# Side-chain swaps in a nanobody against a helix-turn-helix protein

The target was a small helix-turn-helix domain-containing protein. The site was largely helical, mixing aliphatic and aromatic side chains with charged ones.

Target sequence: MPEDNDRAPLVQVKFLTVAEVALVMRVSKMTVYRLVHSGELTAVRVGKSFRVPEKAVHEYLRNAYFDAG

Starting nanobody: AVQLQASGGGFVQPGGSLRLSCAASGFTLSSYTNGWFRQAPGKEREFVSAIFWSSDFTYYADSVKGRFTISRDNSKNTVYLQMNSLRAEDTATYYCAAAKGPIPFRRDNIDYWGQGTQVTVSS

The predicted pose of the binder on its target:
């Protein structure tokens, strides 16, 4: 059975381009590439470009909200 | 003048509910990531919840997930925190915050702070 939650159709993986990620995060595309290469942001390679699962952006941003003190 | 006005705090029994509001003036909230922090006496101000300038992204601290819901009404330039199933450990001063700078959304990167509203949960 698909894993369901209240904010999505049944099972759907939405992907963002590097440009879309940069807009959402308000950083440069170079920063997004750096995060992808470092493994901090999960991505799949499609030819010469990257596609970033929306959930991976969400997980990265969630970690950024914790105050290390 | 730029202001964030937090309201809706009060005294409530465990298991009760409160809705906090944070109205902005002097800027458009939907151009910012909006969030809530809280501070209990003797503790550091801690993250509670955030809603990104894209409303598809909302986040919660683990301690409040499933009990608190953040939302934004752009027509009223106001962000809300619905707090259900309140517990004694939720007692704190709650601060709304807005930030436009690069990620992350942390207390040292906040552009505007509201004044606090007190939430007290006690039997």
């Amino acid at each position: 059975m698909p894993e369901d939650n209240d904010r999505a159709p049944l099972v759907q993986v939405k992907f963002l381009t590097v440009a879309e990620v940069a807009l959402v995060m308000r950083v440069s595309k170079m920063t997004v590439y750096r995060l992808v290469h470092s493994g901090e942001l999960t991505a799949v390679r499609v030819g010469k470009s990257f596609r970033v699962p929306e959930k991976a952006v969400h997980e990265y941003l969630r970690n950024a909200y914790f105050d290390a003190g | 003048a730029v202001q964030l006005q937090a309201s809706g705090g009060g005294f409530v029994q465990p298991g009760g509910s409160l809705r906090l509001s944070c109205a902005a003036s002097g800027f458009t909230l939907s151009s910012y990531t909006n969030g809530w922090f809280r501070q209990a006496p003797g503790k550091e101000r801690e993250f509670v919840s955030a809603i990104f300038w894209s409303s598809d992204f909302t986040y919660y601290a683990d301690s409040v997930k499933g009990r608190f819901t953040i939302s934004r009404d752009n027509s009223k330039n106001t962000v809300y925190l619905q707090m259900n199933s309140l517990r004694a450990e939720d007692t704190a001063t709650y601060y709304c915050a807005a930030a436009k700078g690069p990620i992350p959304f942390r207390r040292d990167n906040i552009d505007y702070w509201g004044q606090g509203t007190q939430v007290t949960v006690s039997s």

Numbering runs sequentially along each chain, not by an antibody scheme. All structures and outcomes here were computed, so real binding may differ. The starting nanobody, which could not be placed reliably on the target, served as the first parent sequence.

## Trial 1

The predicted effect of W53M+Y59I was negative. Both swaps removed aromatic rings from CDR2, but neither design had a dependable pose, so no contact could explain the result.

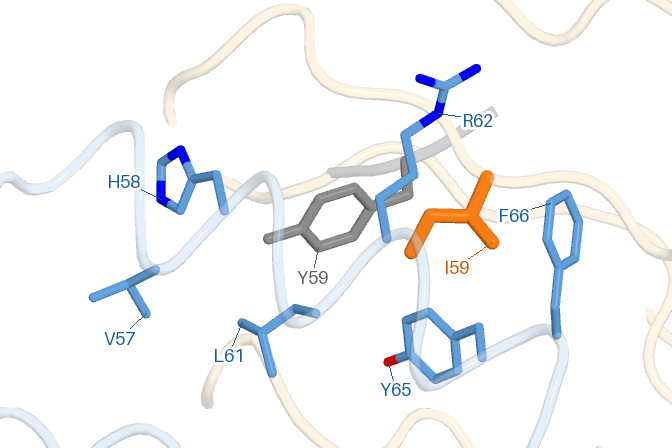
Y59I near target H58, L61, R62 and F66, with the old side chain gray, the new one orange and target residues blue. Here and below, any dashes link polar atoms that lie close in one sampled model; the text counts only contacts that most of the models share.

## Trial 2

F52N+I103V was expected to reduce affinity. It put a small amide in place of a CDR2 ring and shortened a CDR3 side chain. The binding mode stayed uncertain, as did the cause.

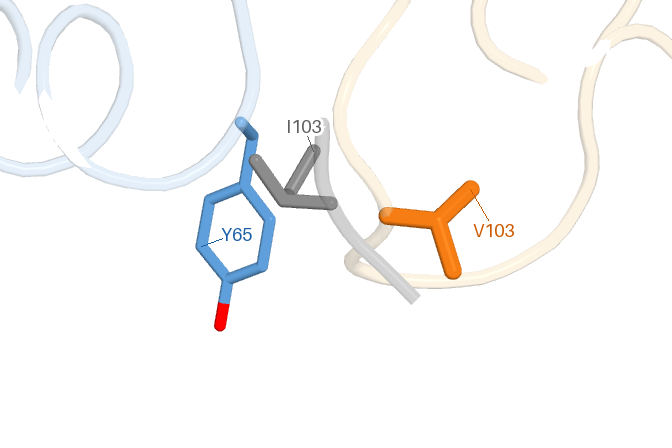
I103V near target Y65, with the old binder superimposed on the new pose.

## Trial 3

With F52W, predicted affinity rose, and this variant became the parent sequence. A well-defined pose emerged, with the CDR2 tryptophan lying against target L61, Y65 and F66 and hydrogen-bonding to the backbone of target V24. An indole offers more surface than a phenyl ring and adds an NH donor, which probably suited this hydrophobic patch beside exposed backbone.

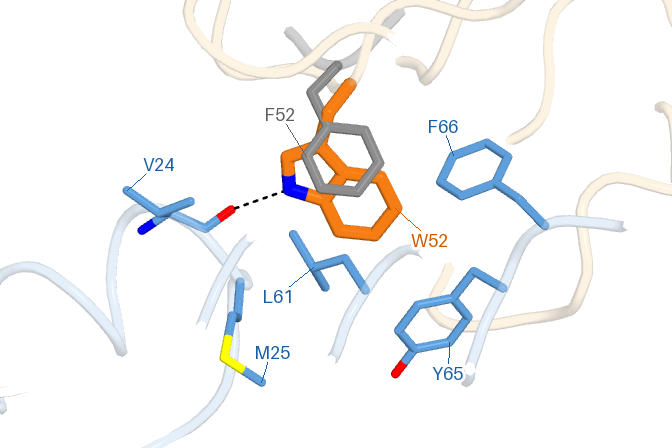
F52W among target V24, M25, L61, Y65 and F66.

## Trial 4

T33D+S54N+P102G lowered predicted affinity. In the parent sequence, T33 of CDR1 rested on target F66 and P102 of CDR3 on target Y65, while S54 had no consistent partner. The variant could not be placed reliably, perhaps owing to a charge beside an aromatic ring or a looser CDR3.

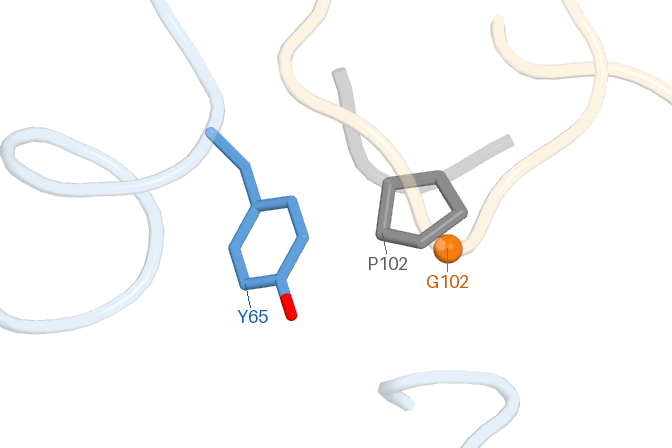
P102G beside target Y65.

## Trial 5

For W53Y+F57K+Y59Q, the predicted effect was strongly negative. Binder W53 had hydrogen-bonded to the target's V24 backbone and leaned on its R26. Binder F57 had covered target V24, E54, V57, H58 and L61, and binder Y59 had lain along target H58, L61, R62 and F66. No clear pose remained, plausibly because flexible polar chains replaced two broadly packed rings.

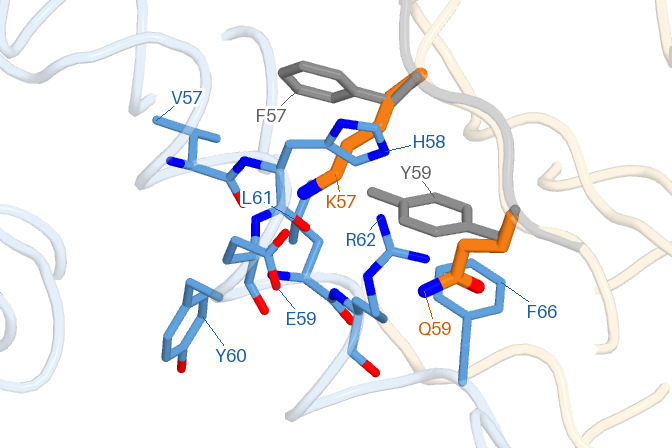
Y59Q and F57K near target V57, H58, L61 and R62, with the variant superimposed on the earlier pose.

## Trial 6

Predicted affinity fell sharply with W52F+P102G+I103G, and the pose became uncertain. Phenylalanine lacked the donor that had reached target V24, consistent with trial 3. The two glycines also removed side chains near target Y65 and may have added to the loss.

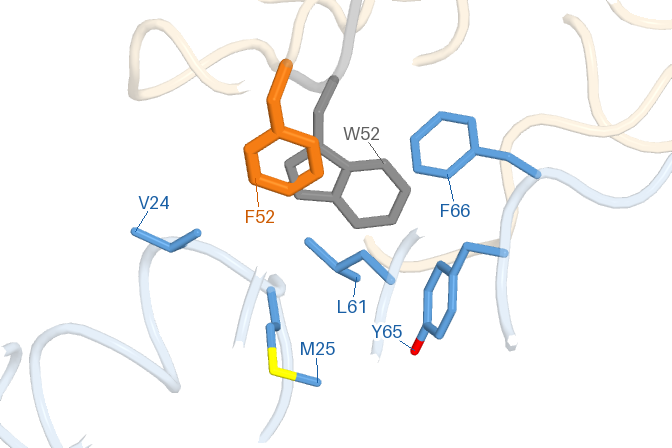
W52F among target V24, L61, Y65 and F66.

## Trial 7

S31T+W52L+P102I was expected to reduce affinity greatly. Binder S31 had hydrogen-bonded to target R26 through its backbone, which threonine could in principle still do. Losing the indole, or the proline against target Y65, seemed a likelier reason for the poorly defined complex.

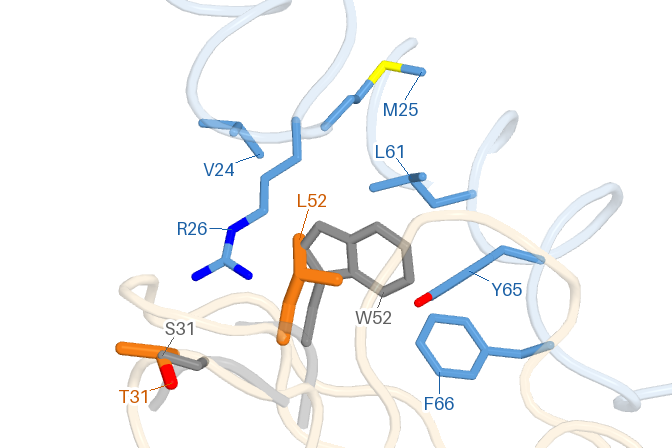
W52L and S31T near target V24, R26, L61, Y65 and F66.

## Trial 8

On its own, I103S had a strongly negative predicted effect. Binder I103 had only grazed target Y65, yet the serine variant had no dependable pose. So light a contact did not explain the drop; the isoleucine may instead have supported the shape of CDR3.

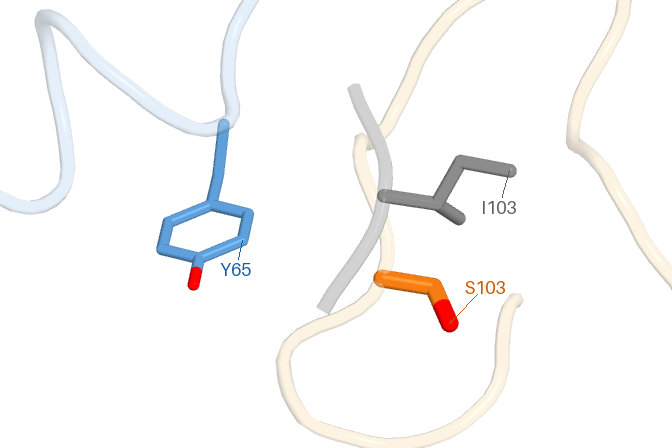
I103S beside target Y65.

## Trial 9

S31N+P102G brought a steep fall in predicted affinity. The original residues had met target R26 and Y65, respectively, and the variant's contacts could not be resolved. Glycine may have left CDR3 too flexible, but the CDR1 swap could also have been responsible.

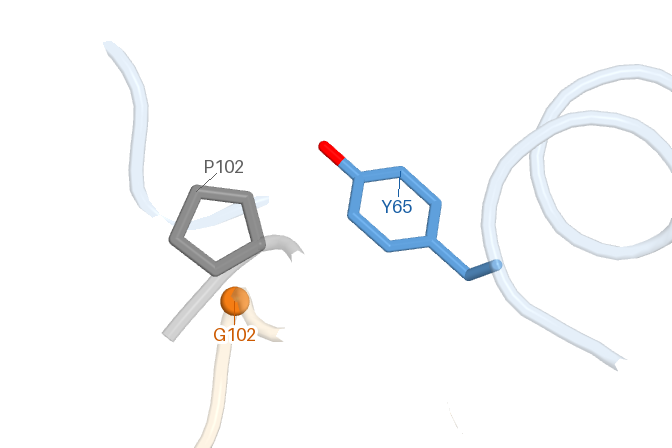
P102G next to target Y65.

## Trial 10

The predicted effect of T58Q+P102G+I103G was large and negative. Binder T58 had used its backbone to hydrogen-bond to target H58, a bond that need not depend on threonine. Consecutive glycines in CDR3 were therefore the more plausible cause of the uncertain pose.

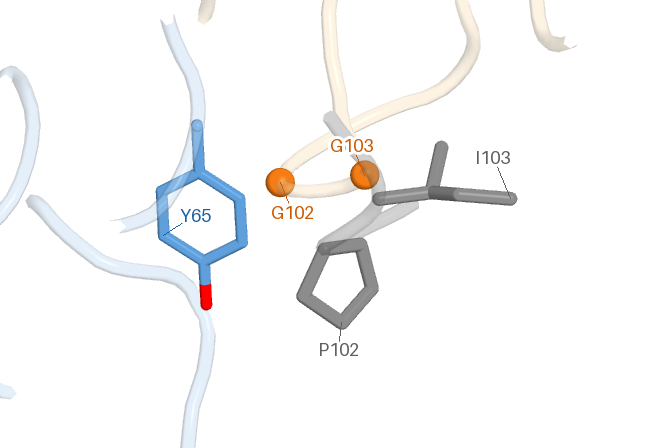
P102G and I103G near target Y65, with the variant overlaid on the earlier pose.

## Trial 11

With W53R+P102G, predicted affinity fell heavily, and no clear binding mode emerged. Binder W53 had lain against target R26, so arginine there might have set two positive charges together. Its effect could not be separated from that of the glycine.

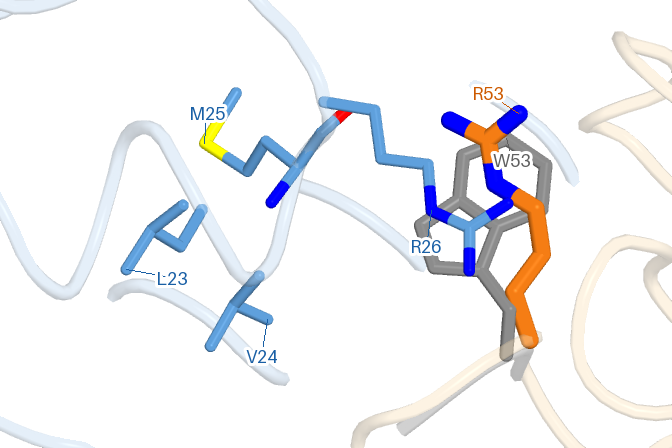
W53R near target L23, V24, M25 and R26, with the variant overlaid on the earlier pose.

## Trial 12

D56R+P102N+R107A was expected to enhance affinity, and all three swaps entered the parent sequence. In CDR2, D56 had lacked a steady partner, whereas R56 formed a salt bridge with target E54. Binder N102 hydrogen-bonded to target Y65, where proline had simply packed, and position 107 stayed off the interface. Either new polar contact may have helped, and proline itself was evidently dispensable.

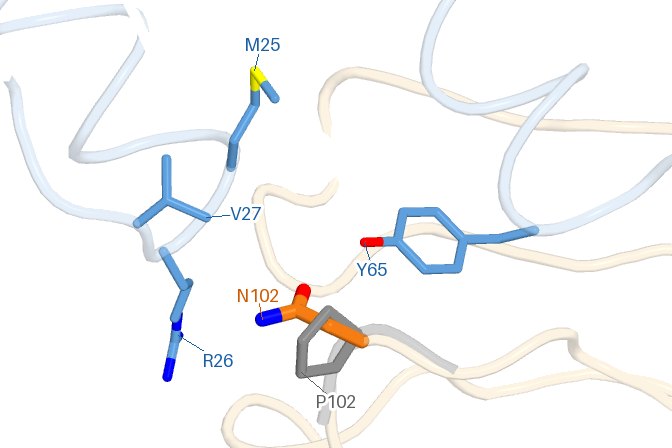
P102N near target M25, R26, V27 and Y65.

## Trial 13

S54N+A99T+D108G had a positive predicted effect and was carried forward. Binder residue 54 only brushed target V24 before and after, neither CDR3 position engaged the target, and binder W52 lost a contact with target M25. The contacts did not account for the gain.

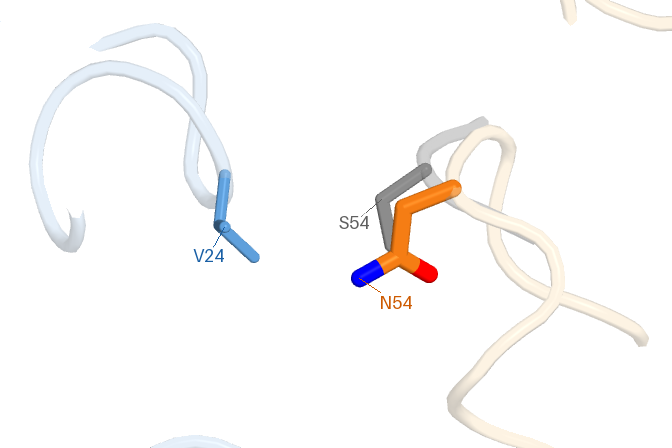
S54N beside target V24.

## Trial 14

Predicted affinity dropped sharply with T58S+I103K+P104Y, although the interface grew. Binder P104 had skimmed target A64 and Y65, while tyrosine packed against both and against target F66, also hydrogen-bonding to the latter's backbone. Binder F47 and W53 gained packing on target A68 and V24, respectively, and binder positions 58 and 103 kept their contacts. Losing I103, as in trial 8, or the rigid proline may have outweighed these additions.

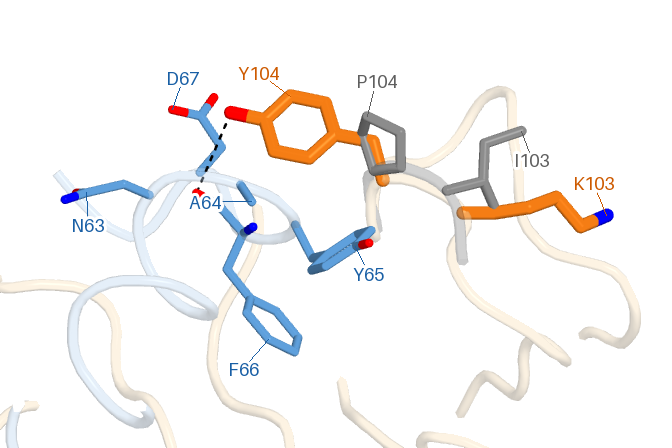
P104Y and I103K near target A64, Y65 and F66.

## Trial 15

T58K+Y59G+I103G was expected to reduce affinity substantially and left the pose unresolved. Binder Y59 had hydrogen-bonded to the target's H58 backbone and packed along its H58, R62 and F66. Glycine could replace none of that ring packing, though removing I103 may have mattered as much.

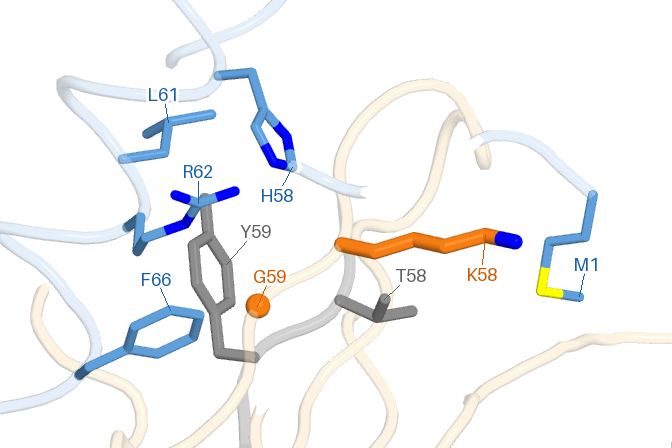
Y59G and T58K near target H58, L61, R62 and F66.

## Trial 16

L29I+S55G raised predicted affinity, and both swaps joined the parent sequence. Neither position, in CDR1 and CDR2 respectively, touched the target consistently before or after. Any benefit was presumably indirect, perhaps from glycine easing the CDR2 turn.

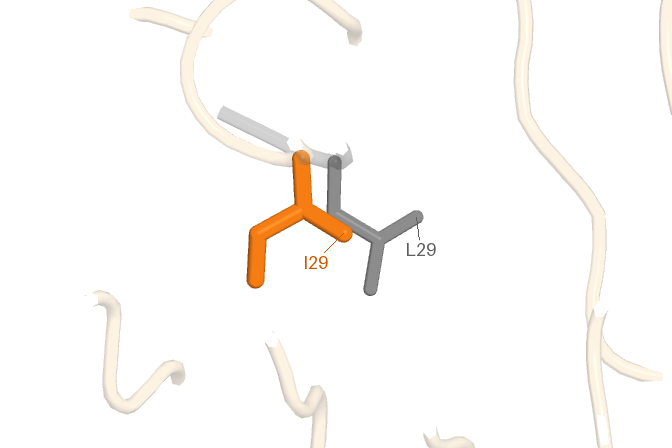
L29I, with no target residue near enough to be drawn.

## Trial 17

For W52M+F57Q+I103L, the predicted effect was strongly negative. Binder W52 and F57 had both contacted target V24 and L61, and the variant could not be placed reliably. Losing both rings was a likely cause, though even the conservative swap at 103 may have contributed.

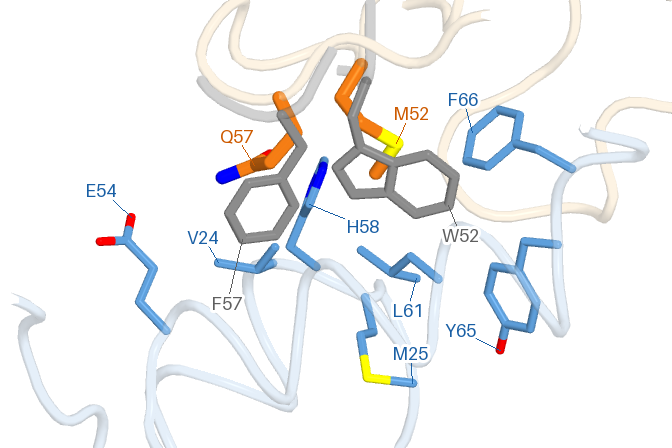
W52M and F57Q among target V24, H58, L61, Y65 and F66.

## What the predictions favored

The best design came from trial 16 and carried L29I+F52W+S54N+S55G+D56R+A99T+P102N+R107A+D108G. Its modelled interface was well defined, and its predicted affinity was far above that of the start.

Final sequence: AVQLQASGGGFVQPGGSLRLSCAASGFTISSYTNGWFRQAPGKEREFVSAIWWNGRFTYYADSVKGRFTISRDNSKNTVYLQMNSLRAEDTATYYCAATKGNIPFRAGNIDYWGQGTQVTVSS

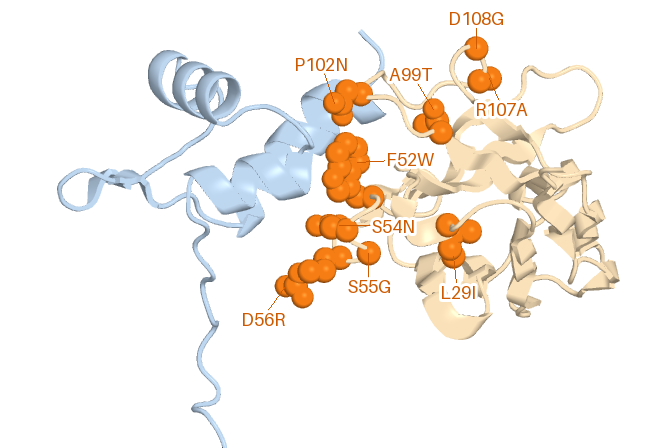
The final complex, with the target pale blue, the binder pale orange and side chains that differ from the start as orange spheres.

The predictions favored an aromatic CDR2 over the target's hydrophobic helical surface. Tryptophan at binder position 52 had the clearest support, combining ring packing with a hydrogen bond to the target's V24 backbone. Binder W53, F57 and Y59 extended that surface, while T33, F47, A50 and F105 gathered around target F66.

Around this core, the favored design had an arginine at 56 paired with target E54, and an asparagine at 102 that finally packed against target Y65 and hydrogen-bonded to the target's R26 backbone. Neither was tested alone. Backbone hydrogen bonds linked binder S31, T58 and F105 to target R26, H58 and Y65, respectively. Two like-charge pairings remained: binder R56 near target K14, and binder K65 near target R62.

The predictions disfavored variants that stripped the CDR2 rings, put glycine at 102 or replaced I103, though only I103S was isolated. They also argued against judging a swap by contacts alone, since a larger interface could fare worse and changes away from it could help.